# Side-chain substitutions in a nanobody directed at GreA

A helical protein surface rich in charged and polar side chains poses a difficult chemical problem. A binder must cover the scattered nonpolar groups while leaving the polar ones either hydrated or paired. Here that surface belongs to transcription elongation factor GreA of Candidatus Hepatoplasma crinochetorum, and the binder is a nanobody (VHH).

Target sequence: MNKKREDLNVGKDMTGEKILLTKSGYEDKKNRLKELVNIIRPQILKELKAAREQGDLSENADYDTAKNKQAKIESEIFELEDILSKVKIVDIKKSNNIQLGSIVEYQKKGERGNRKVQIVGSIEANSLLNLPQIGNDSPFAKSLLNHKKGDVVTVITPIGNYEIKIISVKN

Starting nanobody: EVQLVESGGGLVQAGGSLRLFCAASGFTVSKRTTAWLRQAPGKRREWVALISFFEGTTYADSVKDRFTISRDNAKNTVSLQMNSLKPEDTAIYFCARGLGGGSPLWGQGTQVTVSS

Folding the sequences together gives this model.
């Protein structure tokens, strides 16, 4: 076996902290890593090697920009590999209680209509999705965890508190 | 045998500078992507700086404009110049070599302590 190709990890994680992801969150990170390694990295490496062979490009601003873009792609690969090495996959349990991965429908007191969010790991949070994904470490998510359909929950924020009613929980 | 050995850590006052070194053996640094990461007590390991084999560089926002990664091909080393150091820069610093599609190879780490 060639030691230059071994997957060795000689560093330490001093906290022992695991990153909590749902199974789907884990697969998303894994698929992004595959895309970076198998598609994006080879394309930009080929382009940079070809550009380097075209002559004196070390002073070319476009070539320098491409080199730094390649470095950013490599940093994303490093971060994803690090995240995936620390993952604990959280199974969605058969339960009525709000937990990591739950899709929660709720109504804010004094408001018409219902809102939906999904509780996810903190690194997965993305409020721009059609179904907003709220990190489990946020004040909102912390207020909801372990509650169930029918509960009235006080959400505590730095600018004040408000009440919501849990309409449904999908686990 | 493939190894990465970090050195240059120590105690420094806030505002000071340190230069870390990563000595590679068993492979050539000019043909690999190399990164610096750090881990403070009680915190997750975080990425700090990266130099690619095409010598492109990128930095975490928290260290941008204060830290500089560089490579010495003749000595087969990668270094991290750390200027304007802050107490929050206190950590064990690790040098890592990227592996295609696998976990990075890590060194043993060097302690950096920044006192106020």
């Amino acid at each position: 076996m060639n030691k230059k190709r071994e997957d060795l990890n000689v560093g330490k994680d001093m906290t022992g902290e695991k990153i909590l992801l749902t199974k789907s969150g884990y697969e998303d990170k894994k698929n992004r890593l595959k895309e970076l390694v198998n598609i994006i990295r080879p394309q930009i490496l080929k382009e940079l090697k070809a550009a380097r062979e075209q002559g004196d490009l070390s002073e070319n601003a476009d070539y320098d920009t491409a080199k730094n873009k390649q470095a950013k792609i490599e940093s994303e690969i490093f971060e994803l590999e690090d995240i995936l090495s620390k993952v604990k996959i959280v199974d969605i349990k058969k339960s009525n209680n709000i937990q990591l991965g739950s899709i929660v429908e709720y109504q804010k007191k004094g408001e018409r209509g219902n809102r939906k969010v999904q509780i996810v790991g903190s690194i997965e949070a993305n409020s721009l999705l059609n179904l907003p994904q709220i990190g489990n470490d946020s004040p909102f998510a912390k207020s909801l965890l372990n509650h169930k359909k029918g509960d009235v929950v006080t959400v505590i924020t730095p600018i004040g508190n408000y009440e919501i009613k849990i309409i449904s929980v999908k686990n | 045998e493939v190894q990465l050995v970090e050195s240059g850590g120590g105690l420094v006052q806030a505002g000071g500078s340190l230069r870390l070194f990563c000595a590679a053996s068993g492979f050539t640094v000019s043909k690999r992507t190399t990164a610096w990461l750090r881990q403070a007590p009680g915190k997750r390991r975080e990425w700090v700086a990266l130099i690619s084999f095409f010598e492109g560089t990128t930095y975490a926002d928290s260290v941008k404009d204060r830290f500089t990664i560089s490579r010495d091909n003749a000595k087969n080393t990668v270094s991290l110049q750390m200027n304007s150091l802050k107490p929050e820069d206190t950590a064990i610093y690790f040098c890592a070599r990227g592996l295609g599609g696998g976990s990075p190879l890590w060194g043993q780490g060097t302690q950096v302590t920044v006192s106020s």

Nothing here is measured in a laboratory, as both structures and outcomes are computed predictions. Each step modifies the reference, meaning the best design so far. Substitutions always lie in the binder, whose variable loops are CDR1, CDR2 and CDR3. Numbering is sequential along each chain and follows no antibody scheme.

## T58W and P104R

The first step replaces Thr58 in CDR2 and Pro104 in CDR3. Their original contacts are unknown because the starting design cannot be placed reliably on GreA. The variant is predicted to be about on par with the reference and is not kept. Trp58 rests on target Ala71, Lys72 and Ser75, and Arg104 forms a salt bridge with target Asp82, yet these plausible contacts bring no clear advantage.

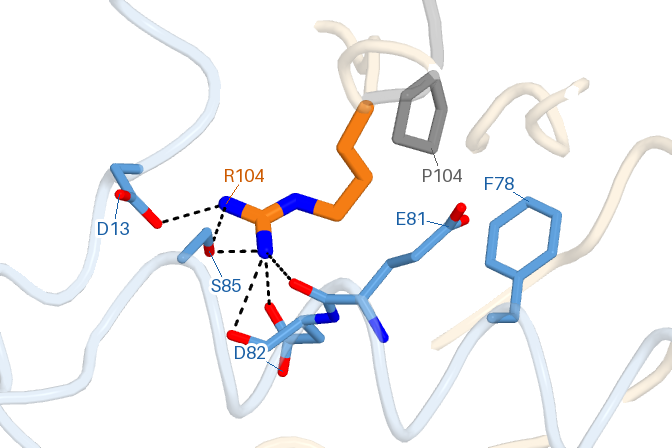
P104R near target Phe78, Glu81 and Asp82, with the old side chain gray, the new one orange and target residues blue. Each close-up shows one of several predicted models, with close polar atoms joined by dashes; the text follows the consensus of the predictions, so the two can differ.

## G56S, T58G and A96N

Gly56 gains a side chain and Thr58 loses one in CDR2, while Ala96 in CDR3 becomes an amide; none has known contacts. This variant should bind less tightly than the reference, according to the prediction. Its placement remains uncertain, so no cause can be assigned.

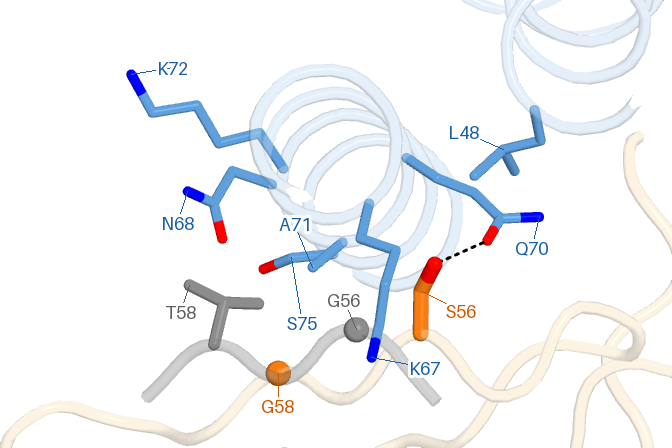
G56S and T58G near target Lys67, Asn68, Ala71 and Lys72.

## S52V and P104K

Again on the starting design, Ser52 in CDR2 loses its hydroxyl and Pro104 becomes a flexible cation. Predicted binding is impaired. With no dependable geometry before or after, contacts cannot explain the loss.

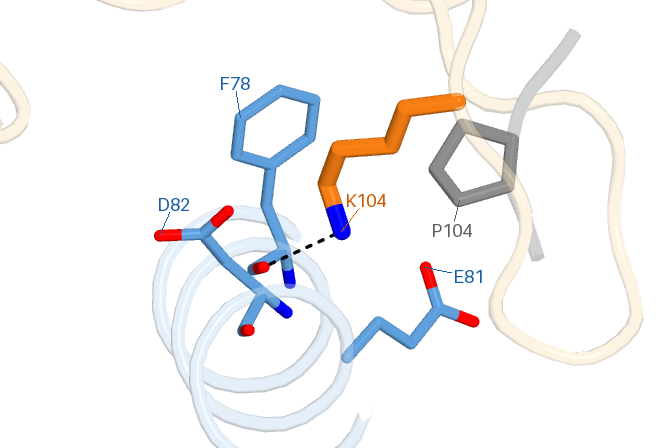
P104K near target Phe78, Glu81 and Asp82.

## G56I

Gly56, whose partners are still undefined, becomes a branched, nonpolar isoleucine. This substitution alone weakens modelled binding. No reliable complex emerges, but the loop may need glycine's small size or backbone freedom.

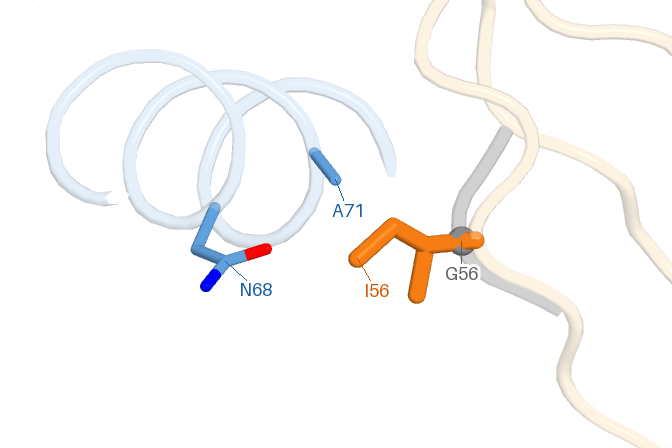
G56I near target Asn68 and Ala71, with the old binder laid onto the new pose.

## F54L and S103Q

Phe54 in CDR2 becomes aliphatic and Ser103 in CDR3 becomes a longer amide, neither having established contacts. Predicted recognition of GreA roughly equals that of the reference. The orientation stays unresolved, and the starting design is retained.

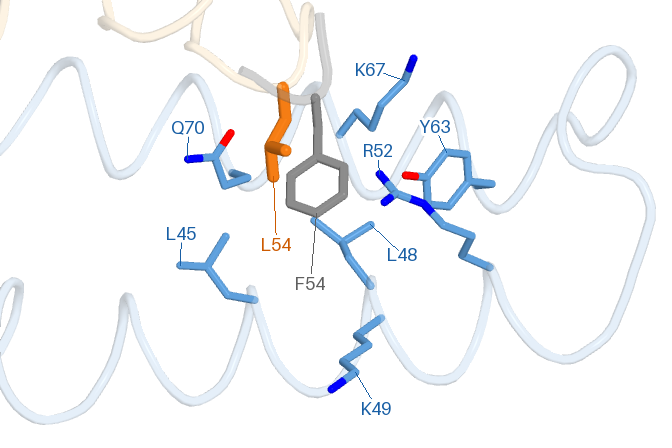
F54L near target Leu45, Leu48, Arg52 and Lys67.

## F53I

Isoleucine replaces the ring of Phe53 in CDR2, another residue without known partners. The result is predicted to be a better binder and becomes the reference. The nanobody now adopts a defined pose, although Ile53 makes no persistent contact with GreA. The benefit may be indirect, perhaps through the shape of the loop.

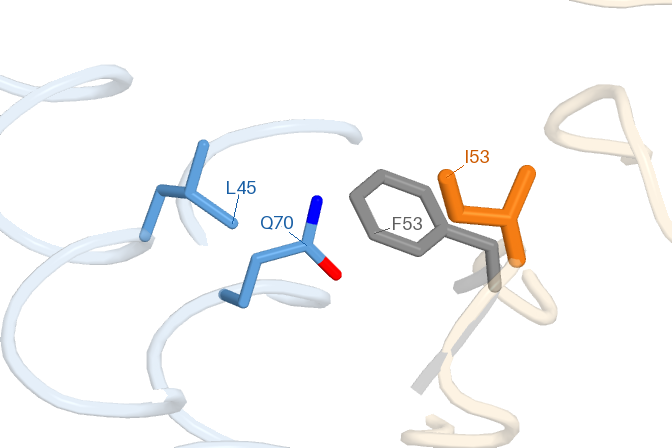
F53I near target Leu45 and Gln70.

## S52M and G101H

This step enlarges Ser52, which hydrogen-bonds to target Gln70 and lies against Ala71, and Gly101 in CDR3, which grazes target Glu81. The variant is expected to bind less tightly than the reference. The defined pose is lost, possibly through removal of the hydroxyl or added bulk at either site.

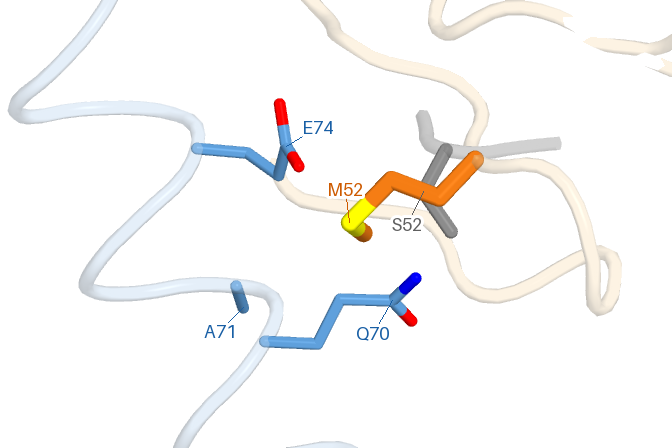
S52M near target Gln70, Ala71 and Glu74.

## S103Q

Ser103, which has no lasting contact with GreA, now becomes glutamine on its own. Computed binding is essentially unchanged, and the reference stands. Gln103 reaches target Val10, binder Ile92 meets target Met14, and binder Arg44 no longer sits near the like charge of target Lys86. These changes apparently count for little.

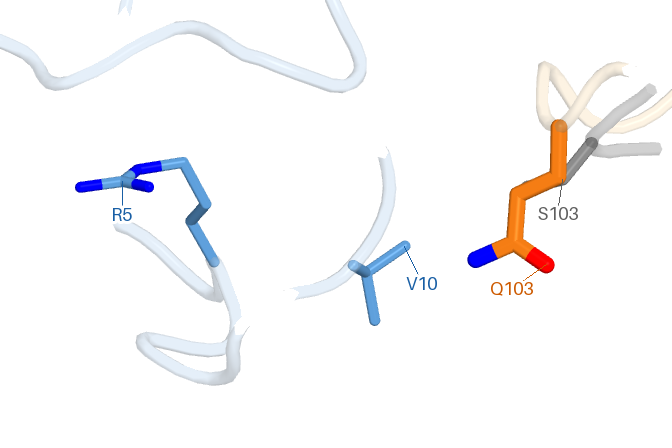
S103Q near target Arg5 and Val10.

## F54Y and T58W

Phe54, lying against target Leu45, Leu48 and Gln70, gains a hydroxyl. Thr58, which touches target Ala71 and Lys72, becomes tryptophan. The pair improves predicted binding and is carried forward.

Tyr54 keeps the same partners, whereas Trp58 extends to target Ser75. Binder Thr33 and Trp47 take over from Leu37 on target Phe78, with Trp47 leaving Ser75. Broader coverage of the helix by the indole is a plausible cause, though neither substitution is isolated.

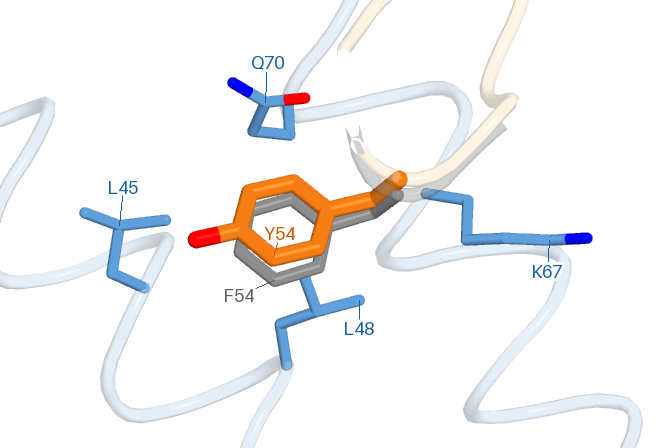
F54Y near target Leu45, Leu48, Lys67 and Gln70.

## L50V, Y54F and L99S

Leu50 in CDR2, which contacts target Ala71, Glu74, Ser75 and Phe78, is shortened. Tyr54, on target Leu45, Leu48 and Gln70, reverts to phenylalanine, and Leu99 in CDR3, with no stable partner, becomes serine. Modelled recognition improves over the reference, and all three are kept.

Val50 gives up only Glu74, which binder Thr33 now touches. Phe54 retains both target leucines and trades Gln70 for Lys49, Arg52 and Lys67, while Ser99 remains unengaged. The smaller valine may let CDR2 settle against the nonpolar stems of these charged residues, but the credit cannot be divided.

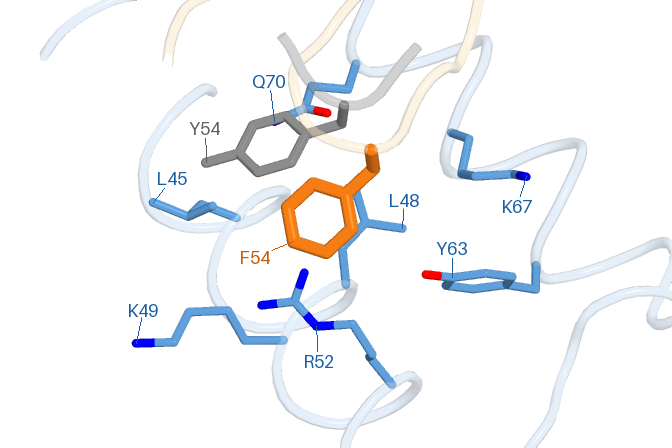
Y54F near target Leu45, Leu48, Lys49, Arg52 and Lys67.

## V50P and G101R

Proline replaces Val50, which sits on target Ala71, Ser75 and Phe78, and arginine replaces Gly101, which brushes target Arg41 and Glu81. The prediction is for a far poorer binder than the reference. The pose shifts, Pro50 keeps only Ala71, and Arg101 scarcely reaches Glu81. Binder Trp58 also loses target Ser75. Proline may distort the backbone leading into CDR2, although arginine could contribute.

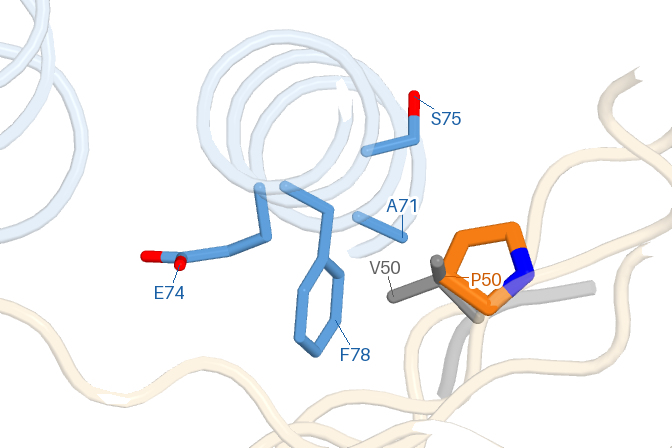
V50P near target Ala71, Glu74, Ser75 and Phe78.

## G56Q and G100A

Side chains are added at Gly56, in light contact with target Lys67, Asn68 and Ala71, and at Gly100 in CDR3, which skims target Arg41. The variant is expected to bind far less tightly. It can no longer be placed reliably, which suggests crowding or loop strain and agrees with the earlier G56I result.

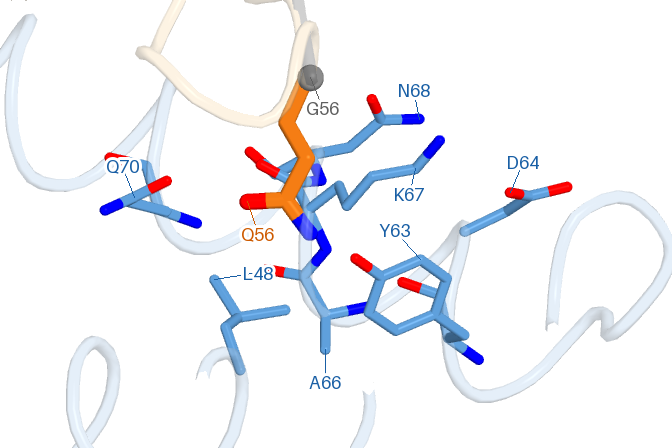
G56Q near target Tyr63, Lys67 and Asn68, with the variant laid onto the earlier design's pose.

## G56W and G98Y

Aromatic residues replace Gly56, beside target Lys67, Asn68 and Ala71, and Gly98 in CDR3, which just reaches target Phe78. Predicted binding is severely impaired. No trustworthy pose remains, perhaps because one or both rings cannot be accommodated.

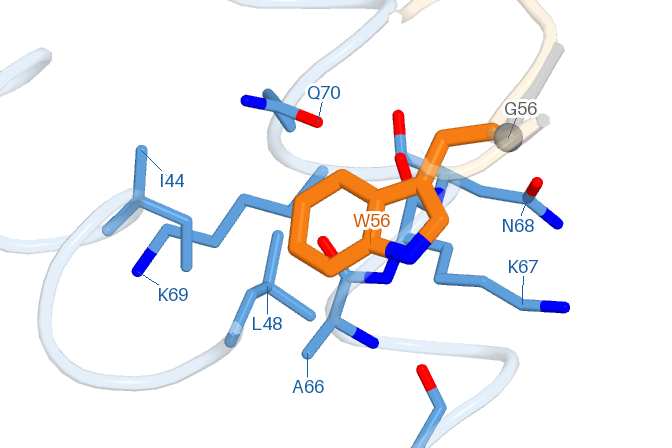
G56W near target Leu48, Tyr63, Lys67 and Gln70, with the variant laid onto the earlier design's pose.

## V50L, W58S and P104L

This step lengthens Val50, on target Ala71, Ser75 and Phe78, and shrinks Trp58, on target Ala71, Lys72 and Ser75. Pro104, against target Phe78 and Glu81, becomes leucine. Together they weaken computed binding.

In a shifted pose, Ser58 touches only Ala71, and binder Phe54 loses target Lys49 and Arg52. Leu50 adds target Glu74, Leu104 adds target Asp82, and binder Arg44 forms a salt bridge with target Glu17. The lost aromatic packing may outweigh these gains.

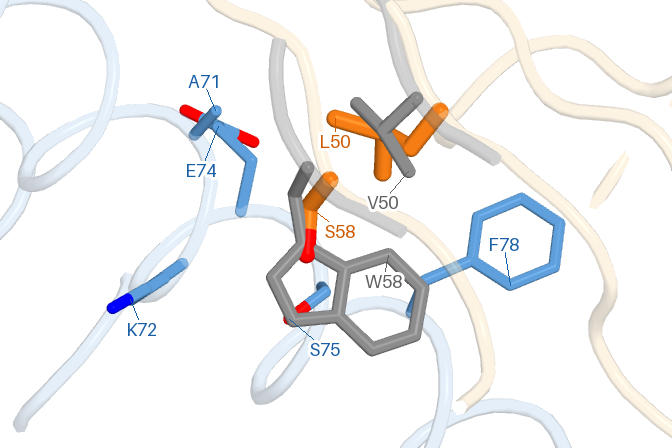
V50L and W58S near target Ala71, Lys72, Ser75 and Phe78.

## G98I

Gly98, at the edge of target Phe78, becomes isoleucine. Predicted recognition is far poorer than in the reference, and the orientation becomes uncertain. A bulky nonpolar group seems ill suited here despite the neighbouring ring.

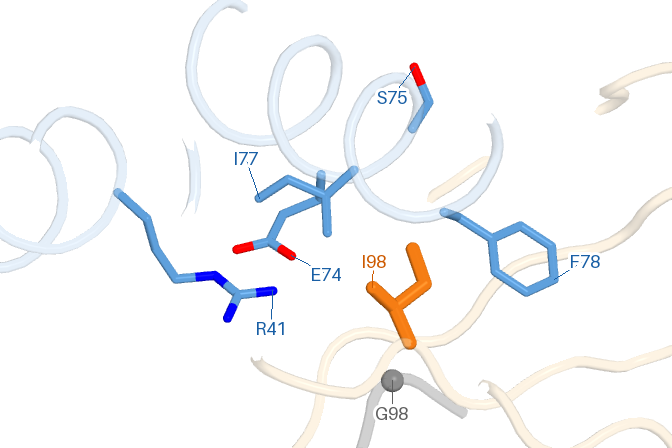
G98I near target Arg41, Glu74, Ile77 and Phe78.

## S52V and G101F

Nonpolar residues replace Ser52, hydrogen-bonded to target Gln70, and Gly101, in slight contact with target Arg41 and Glu81. The variant is modelled as a much poorer binder, with no dependable placement. Loss of the hydrogen bond, bulk in CDR3, or both could be responsible.

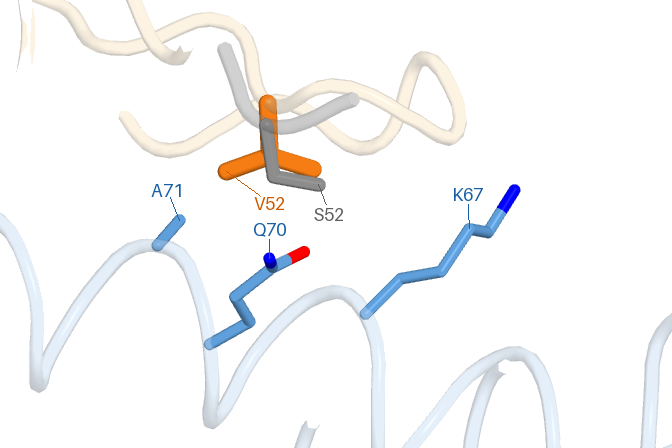
S52V near target Lys67, Gln70 and Ala71.

## S52T and G98D

Ser52, the partner of target Gln70, gains a methyl group, and Gly98, bordering target Phe78, becomes aspartate. The variant is expected to bind more tightly and becomes the reference.

Thr52 preserves the hydrogen bond and adds contact with target Ala71. Binder Ser99 now hydrogen-bonds to target Glu81, and binder Trp47 meets target Asp82. Threonine plausibly combines a useful hydroxyl with extra packing. Asp98 still only grazes Phe78, so its contacts do not reveal its role, and either substitution could supply the gain.

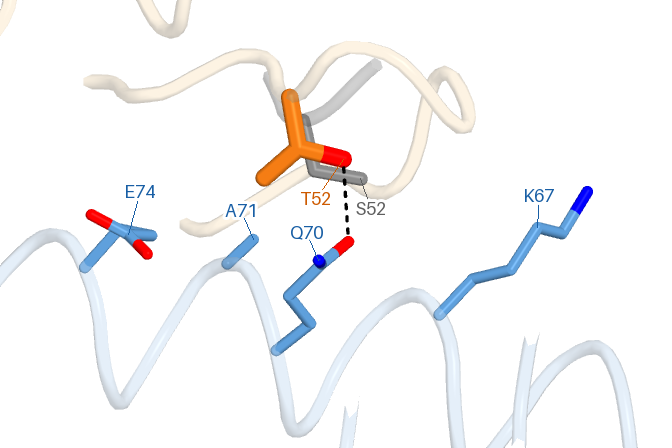
S52T near target Lys67, Gln70, Ala71 and Glu74.

## L50V, S52T, F53I, T58W, G98D and L99S together

The best design overall carries these six substitutions. It has a confidently modelled interface and is predicted to bind far better than the start.

Final nanobody: EVQLVESGGGLVQAGGSLRLFCAASGFTVSKRTTAWLRQAPGKRREWVAVITIFEGTWYADSVKDRFTISRDNAKNTVSLQMNSLKPEDTAIYFCARDSGGGSPLWGQGTQVTVSS

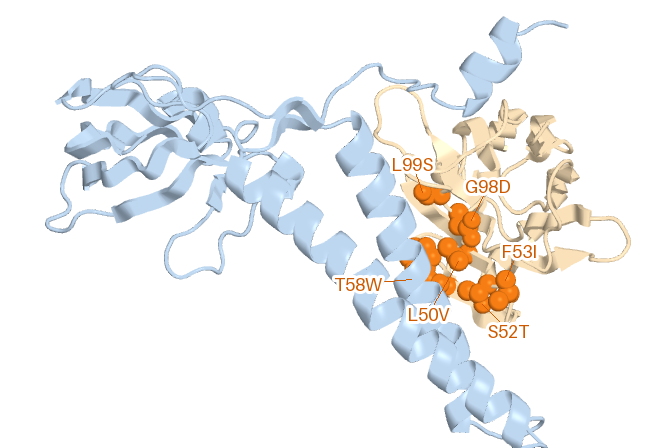
The final complex, with GreA pale blue, the nanobody pale orange and side chains that differ from the start as orange spheres.

The predictions favor a binder that covers the target helix from Lys67 to Asp82. Binder Thr33, Ala35, Trp47, Val50 and Pro104 gather around target Phe78. In CDR2, the favored combination is a compact nonpolar residue at 50, a small hydroxyl-bearing residue at 52 for target Gln70, phenylalanine at 54 for target Leu45 and Leu48, and tryptophan at 58 across target Ala71, Lys72 and Ser75. Isoleucine at 53 is the only substitution predicted to help on its own, despite lacking a steady contact. Polar pairings complete the interface, with binder Arg45 bridging to target Asp13 and Asp82, and binder Ser99 bonding to target Glu81.

The predictions disfavor replacing binder Gly56 or placing a bulky hydrophobic residue at 98, where aspartate is accommodated. Proline at 50, loss of the hydroxyl at 52, very small residues at 58 and large ones at 101 also accompany weaker predicted binding, although each appears only alongside other substitutions.